Engineer: The site on this RepB plasmid partition domain-containing protein from Hyphomicrobiales is largely helical and nonpolar, with a few charges. How does a 63-residue minibinder cover greasy surface while satisfying polar groups?

The target is: MKPIFQMSADARLLLGRLEKASVGELLAYDELSAVISRPVGGAFGPLRTALRRMLRDHDAVFACVTGKGVKRLSDAEIVDEGVQAMDKVRRRAQRSVERQMKADFSKLDRERQARFSAQVSVMGTIAFMARGSSVEKLAKATTPDRKELPVAETLKLFAK

The starting binder is: SEKYTREELINIIENKKKDLEEFKKFFKENFPDASEEFKEFFEEATEKIDDYYVALLRILRRL

Modelled complex:
Amino acid sequence: MKPIFQMSADARLLLGRLEKASVGELLAYDELSAVISRPVGGAFGPLRTALRRMLRDHDAVFACVTGKGVKRLSDAEIVDEGVQAMDKVRRRAQRSVERQMKADFSKLDRERQARFSAQVSVMGTIAFMARGSSVEKLAKATTPDRKELPVAETLKLFAK
Amino acid sequence: SEKYTREELINIIENKKKDLEEFKKFFKENFPDASEEFKEFFEEATEKIDDYYVALLRILRRL
Repeated sequence: MKPIFQMSADARLLLGRLEKASVGELLAYDELSAVISRPVGGAFGPLRTALRRMLRDHDAVFACVTGKGVKRLSDAEIVDEGVQAMDKVRRRAQRSVERQMKADFSKLDRERQARFSAQVSVMGTIAFMARGSSVEKLAKATTPDRKELPVAETLKLFAK
Repeated sequence: SEKYTREELINIIENKKKDLEEFKKFFKENFPDASEEFKEFFEEATEKIDDYYVALLRILRRL
């Protein structure tokens, strides 16, 4: 019986090629396929394993370029992708609150009213943490007791 | 001003990671009855935020 975390031969070969990639280099799927003499696409399990290992062991981030291959990202591109991921988290939190705001609050029992208010606060906190913010703004926000969120400030995150 | 030293940025991001861990603890302690959908969203969102902080720290520490 094999260990569940053993890397396949395909993954080890792909890892070897990924380790040689320069920052900004695009490794075409055709090139990766030649490395293992088998078709490689973006969903190929051994490639995903090798990419995860590159992140874990070499701090190297690759992005999939649809239909073309994988590109090793620069530090600036890593930050830009992180900002985009944070925007997605923020937008999803905001949509969740907007959907909850469609409920008729006055028709909820007291327990559901409390749960609704608490969930809006949690979503507001997630959206706040996911905003790209100046270090100065966050420093000011963390000088007072940051663990307690004012209800008014939380609601402002979702006001238009 | 908006300019910070490398060490100041590292410290700020480390403090944000501490705040995130406290927020995760707060959620676990106070929302045991939350829907599975809400728990999954919370875990996914906080994991992505933590991943971003980790990535920034690794970049800053290499400088």

Analyst: That depends on each side chain's shape and chemistry. All structures and outcomes here are computed, with nothing measured.

Engineer: The start is our working design. Binder Glu44, in helix 2, forms a salt bridge with target Arg92. Does Glu44→Lys preserve, improve or reduce binding?

Analyst: It reduces predicted binding. Lysine finds no steady partner, probably because it brings a positive charge to another positive charge.

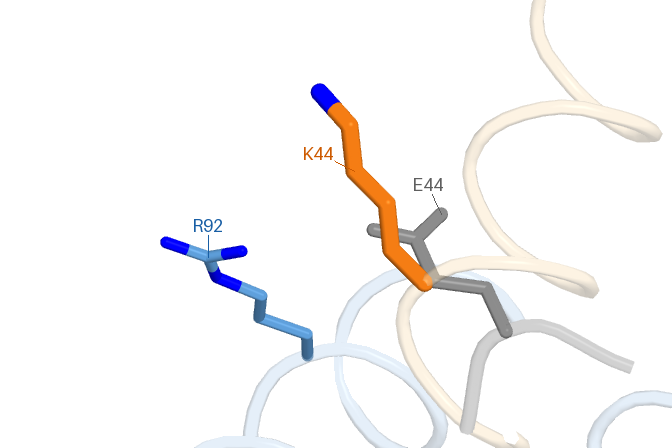
Glu44→Lys near Arg92, with the old side chain gray, the new one orange and target residues blue. In every panel, a dashed line is a polar contact in that particular model; the text follows the consensus of the predictions, so the two can differ.

Engineer: Also in helix 2, Leu56 grazes target Val79, and Ile59 rests on target Asp75 and Ile78. Do Leu56→Ile and Ile59→Val together destabilize the association?

Analyst: Yes, greatly, in the prediction, and no reliable pose emerges. Altered branching or shortened reach could be responsible.

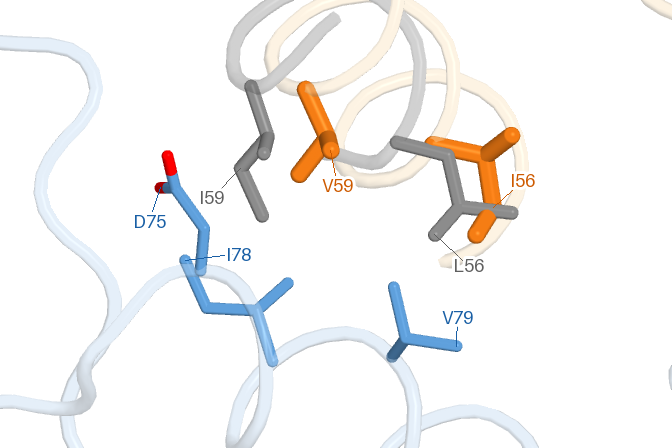
Leu56→Ile and Ile59→Val with target Asp75, Ile78 and Val79.

Engineer: Asp19 in helix 1 brushes target Met129; Tyr52 in helix 2 covers target Gly82 and Met86. Would skipping Asp19→Lys with Tyr52→Ile mean missing a better binder?

Analyst: No, predicted binding declines sharply, and the placement is uncertain. Isoleucine may cover the space over glycine less well than a ring, but the charge reversal could also matter.

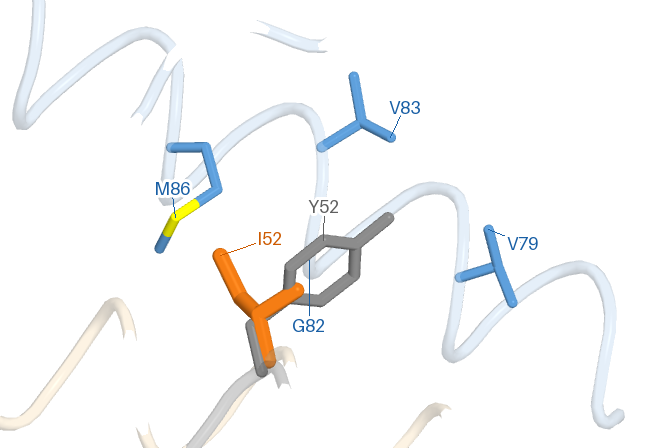
Tyr52→Ile, overlaid on the earlier pose, with target Gly82 and Met86.

Engineer: Phe23 in helix 1 contacts target Val122, Thr125, Ile126 and Met129. What happens to affinity with Phe23→Asn plus Tyr52→Leu, over that same glycine patch?

Analyst: Predicted affinity falls steeply, without a dependable pose. Two rings disappear at once, plausibly costing nonpolar coverage, so neither edit can be blamed alone.

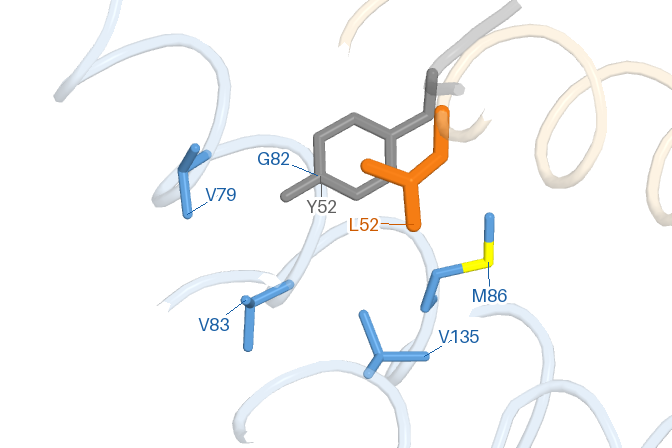
Tyr52→Leu with target Gly82, Val83 and Met86.

Engineer: Phe41 in helix 2 sits among target Arg92, Ala93, Met123 and Ile126. Which way does Phe41→Tyr shift affinity?

Analyst: Far downward, by prediction, and the complex cannot be modelled confidently. The only addition is a hydroxyl, suggesting a snug pocket with little room for polarity.

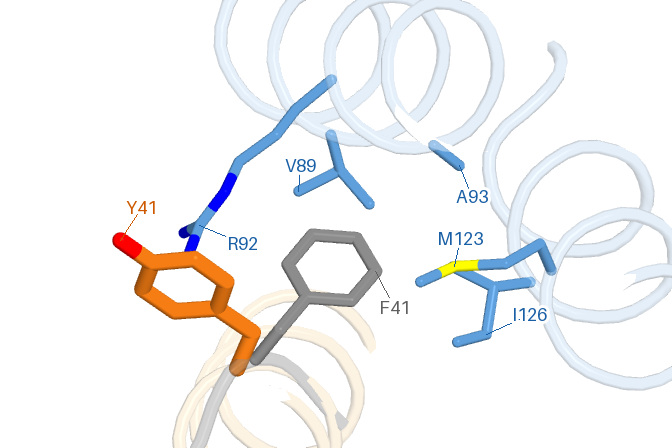
Phe41→Tyr, overlaid on the earlier pose, with target Arg92, Ala93, Met123 and Ile126.

Engineer: Evaluate Phe41→Asp in that pocket together with Leu9→Phe, where helix 1 meets target Val135.

Analyst: Computed affinity decreases greatly, leaving no trustworthy pose. Burying a carboxylate is likely costly even near arginine, though the larger ring at 9 may contribute.

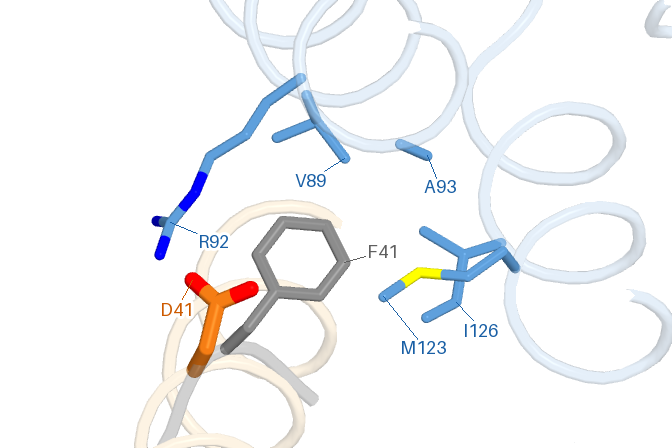
Phe41→Asp, overlaid on the earlier pose, with target Arg92, Met123 and Ile126.

Engineer: Arg62, near the end of helix 2, pairs with target Asp75. Is binding preserved, improved or reduced by Arg62→Lys?

Analyst: Preserved, as modelled. Lysine keeps the salt bridge, so either positive group seems adequate. Contacts appear elsewhere, including binder Leu20 on target Met129, without net benefit. The working design is still the start.

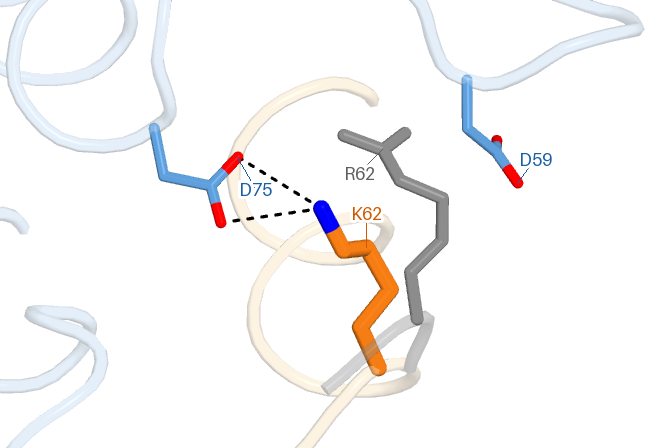
Arg62→Lys with target Asp59 and Asp75.

Engineer: Does Phe23→Met, replacing the ring on target Val122, Thr125, Ile126 and Met129, make the association less stable?

Analyst: Yes, it is predicted to be less stable. Methionine keeps Thr125 and Met129 but misses the other two, and binder Phe27 also loses Val122. A new contact from binder Tyr4 to target Leu155 apparently cannot replace the ring's breadth.

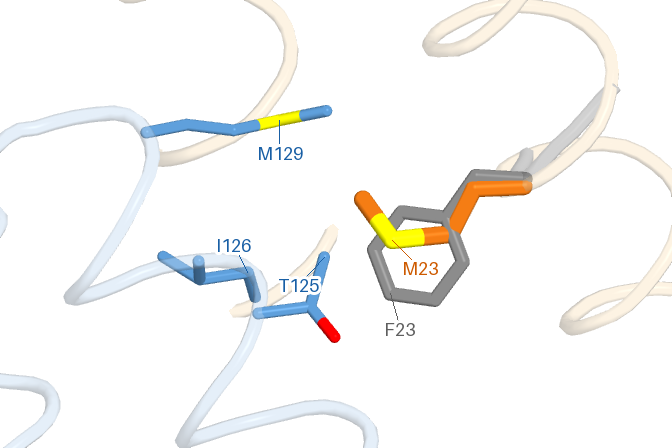
Phe23→Met, with the old binder overlaid on the new pose, beside target Thr125, Ile126 and Met129.

Engineer: Val54 in helix 2 has no steady target contact. If I leave out Val54→Thr, do I miss a better binder?

Analyst: Yes, it is predicted to bind better, and it enters the working design. Threonine has no steady partner either, so contacts don't explain the gain.

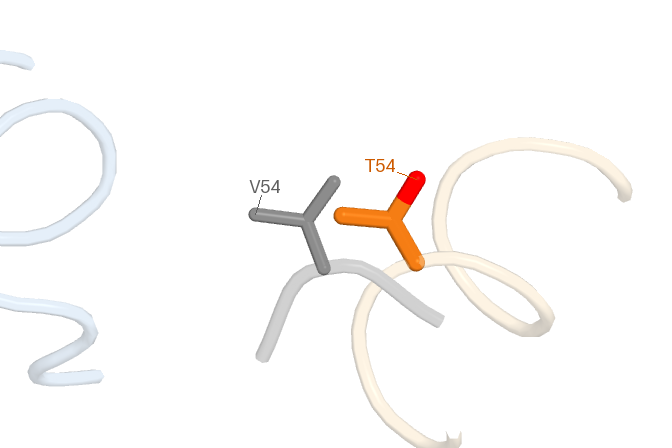
Val54→Thr, with no target residue close enough to draw.

Engineer: Phe31, in the binder's loop, now touches target Ala118 and Val122, while Tyr52 covers target Gly82 and Met86. What do Phe31→Met and Tyr52→Phe do to affinity?

Analyst: Predicted affinity rises, and both are carried forward. The pose shifts: Met31 meets Ala118 and Gln119, and Phe52 keeps both partners. A flexible loop residue or a less polar ring could help, but their effects are not separated.

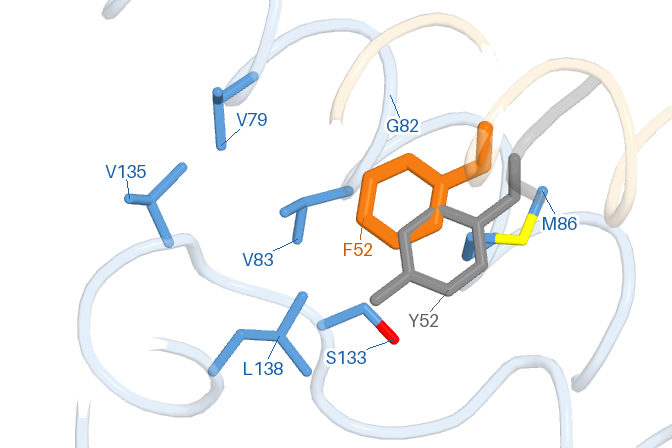
Tyr52→Phe with target Gly82, Val83, Met86 and Val135.

Engineer: Arg58 in helix 2 lies against target Leu55 and forms a salt bridge with target Asp59. Predict the direction for Arg58→Tyr.

Analyst: Neither; affinity is likely unchanged. In a shifted pose, tyrosine leans on Asp59 and hydrogen-bonds to its backbone, perhaps compensating for the lost bridge. Arginine stays.

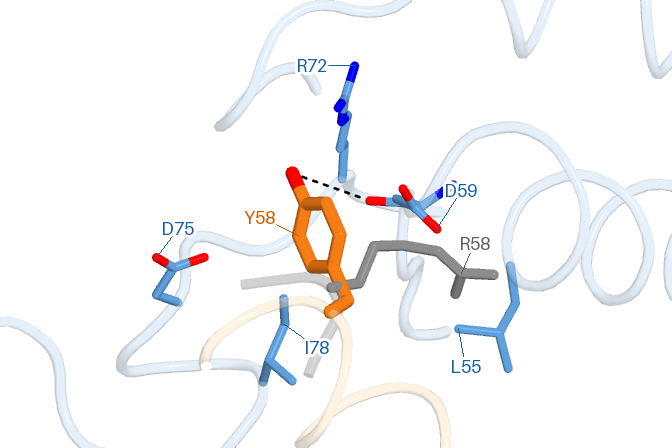
Arg58→Tyr with target Leu55 and Asp59.

Engineer: Evaluate Arg58→Lys, at that same spot, combined with Leu20→Asp, where helix 1 rests on target Met129.

Analyst: Expected affinity decreases sharply, and the pose is unresolved. I suspect the charge placed against methionine, since position 58 tolerates tyrosine, but this step cannot isolate it.

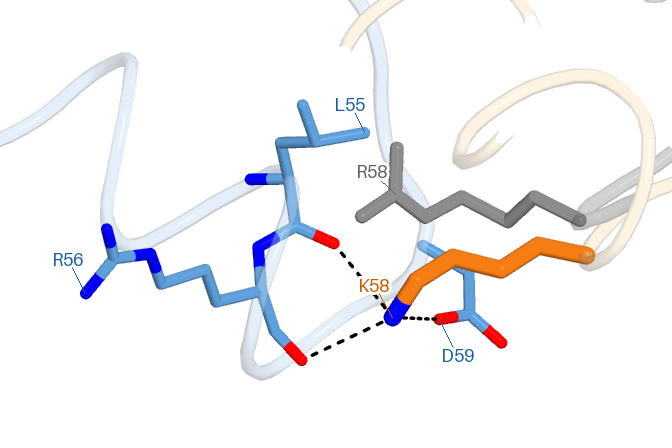
Arg58→Lys with target Leu55, Arg56 and Asp59.

Engineer: Tyr53 in helix 2 only skims target Met129. Is binding preserved, improved or reduced by Tyr53→Phe?

Analyst: Reduced, in the model. Phenylalanine makes no lasting contact. The hydroxyl seems useful here, though so faint a contact hardly explains why.

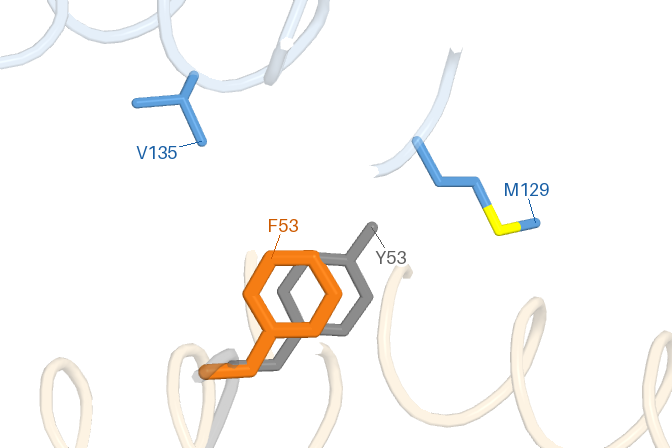
Tyr53→Phe with target Met129 and Val135.

Engineer: Glu2, in the binder's N-terminal loop, has no regular target partner. Does Glu2→Asp destabilize the association?

Analyst: No, computed stability is about the same. Aspartate keeps the charge and likewise stays clear. The edit is not kept.

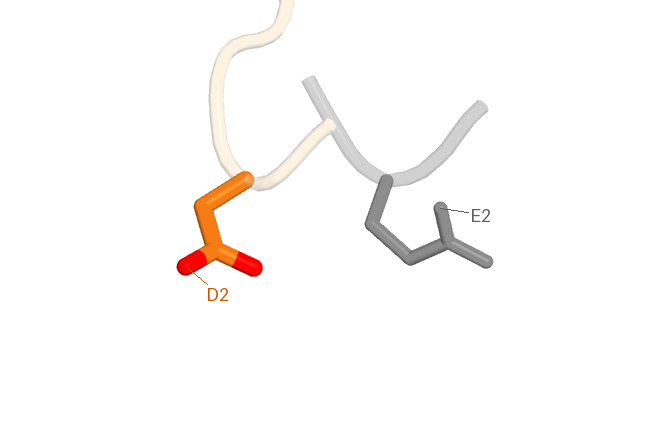
Glu2→Asp, with the old binder overlaid on the new pose and no target residue close enough to draw.

Engineer: Leu56 now nestles against target Leu138. Would dropping Leu56→His cost us a better binder?

Analyst: No, predicted binding declines greatly. The pose moves, and histidine merely grazes target Val79. A polar ring probably fits poorly among these aliphatic side chains.

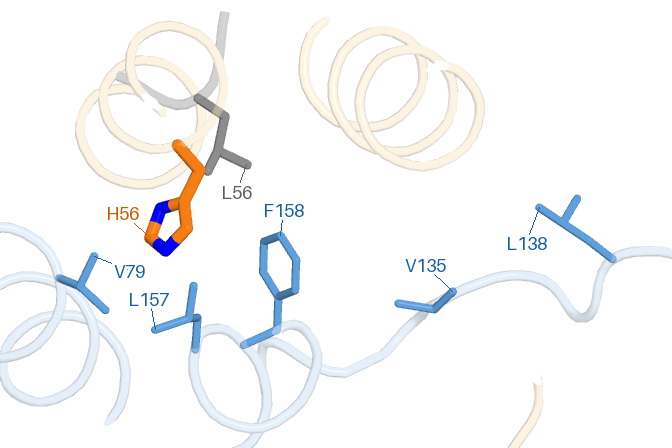
Leu56→His with target Val79, Val135 and Leu138.

Engineer: Phe41 still fills its pocket by target Met123 and Ile126, and Phe52 covers target Gly82 and Met86. What happens with Phe41→Leu plus Phe52→Leu?

Analyst: Modelled affinity plunges, and no convincing arrangement emerges. Both remain hydrophobic, so size and flatness seem to matter at one or both positions.

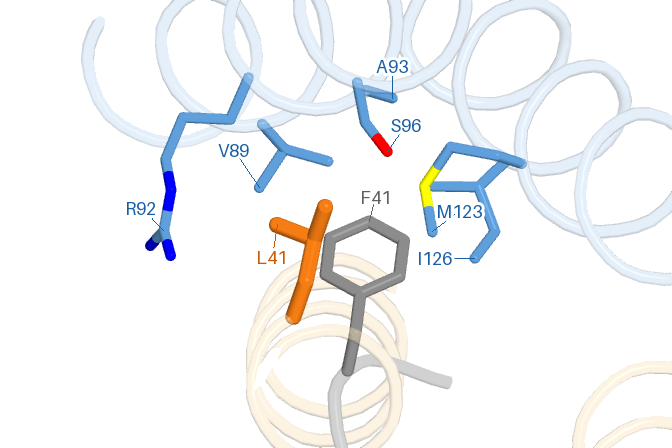
Phe41→Leu with target Arg92, Ala93, Met123 and Ile126.

Engineer: Leu9 now makes only glancing contact with target Leu138. Which way does Leu9→Met move affinity?

Analyst: Upward, by prediction, so it joins the working design. Methionine settles against target Ala141, plausibly because its longer, flexible chain reaches further.

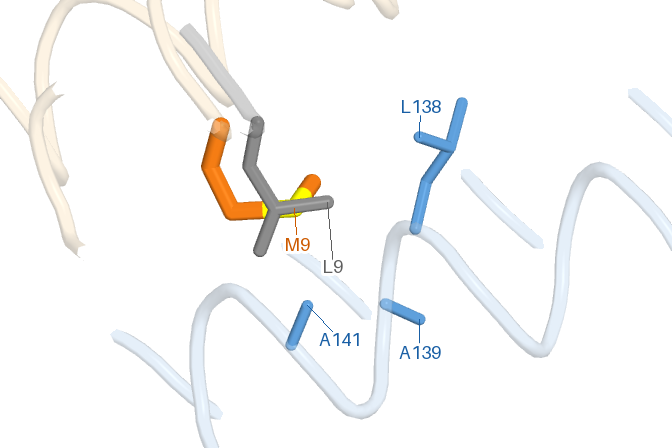
Leu9→Met with target Leu138, Ala139 and Ala141.

Engineer: Ile13, a turn along helix 1, lightly touches target Leu138. Evaluate Ile13→Arg.

Analyst: Predicted affinity decreases greatly, with no secure pose. A bulky charge may disturb this nonpolar edge or the packing between the binder's own helices.

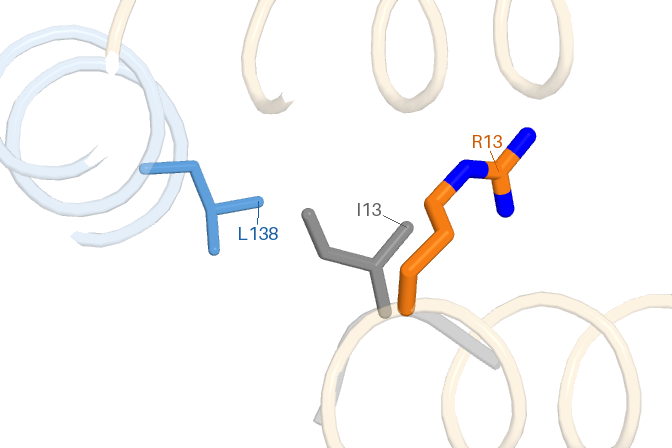
Ile13→Arg, overlaid on the earlier pose, with target Leu138.

Engineer: Ile12 in helix 1 has no steady target contact; Phe38 in helix 2 lies on target Gln119, Val122 and Met123. How does binding respond to Ile12→Ala with Phe38→Met?

Analyst: It is predicted to be preserved. Ala12 stays clear and Met38 retains those partners, suggesting this patch accepts a flexible hydrophobe. Neither edit is kept.

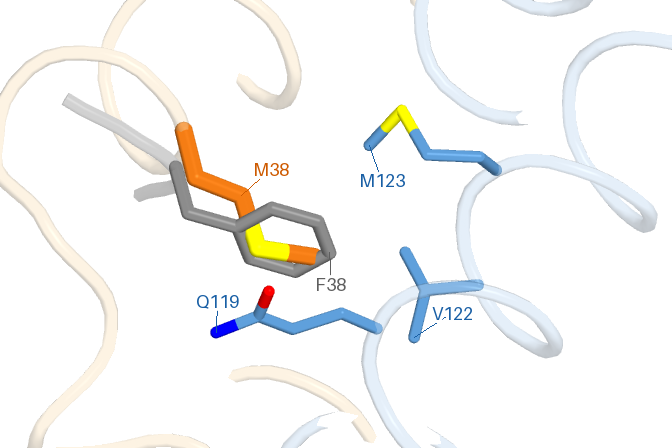
Phe38→Met with target Gln119, Val122 and Met123.

Engineer: Which design is best overall?

Analyst: The one carrying Leu9→Met, Phe31→Met, Tyr52→Phe and Val54→Thr. Its interface is confidently modelled, and its predicted binding is far better than the start's.

Its sequence is: SEKYTREEMINIIENKKKDLEEFKKFFKENMPDASEEFKEFFEEATEKIDDFYTALLRILRRL

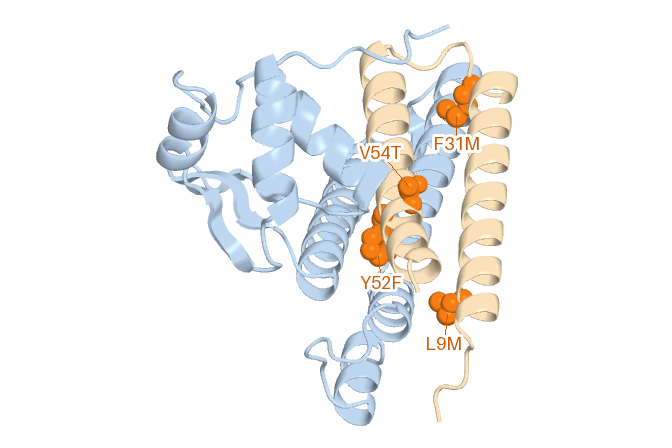
The final complex, with the target pale blue, the binder pale orange and the changed side chains as orange spheres.

Engineer: What does this target want from a binder?

Analyst: The predictions favor a broad nonpolar face with a few matched charges. Binder Phe23 and Phe41 flank target Ile126, and both do best as phenylalanine among the variants tried. Phe52 covers target Gly82 and Met86, and every design without a ring there fares badly, though always with a second edit.

Around that core, the predictions favor Leu56 against target Val79 and Leu138, Met9 reaching target Ala141, and nonpolar residues at binder positions 13, 20, 31 and 38. Binder Glu44 supplies a negative charge for target Arg92, and either arginine or lysine at 62 serves target Asp75. Binder Tyr53 and Thr54 are favored for reasons the contacts leave unclear.

They disfavor charged or polar groups in the nonpolar face, even one hydroxyl at 41, as well as shrinking the central rings or facing the target's Arg92 with another positive charge.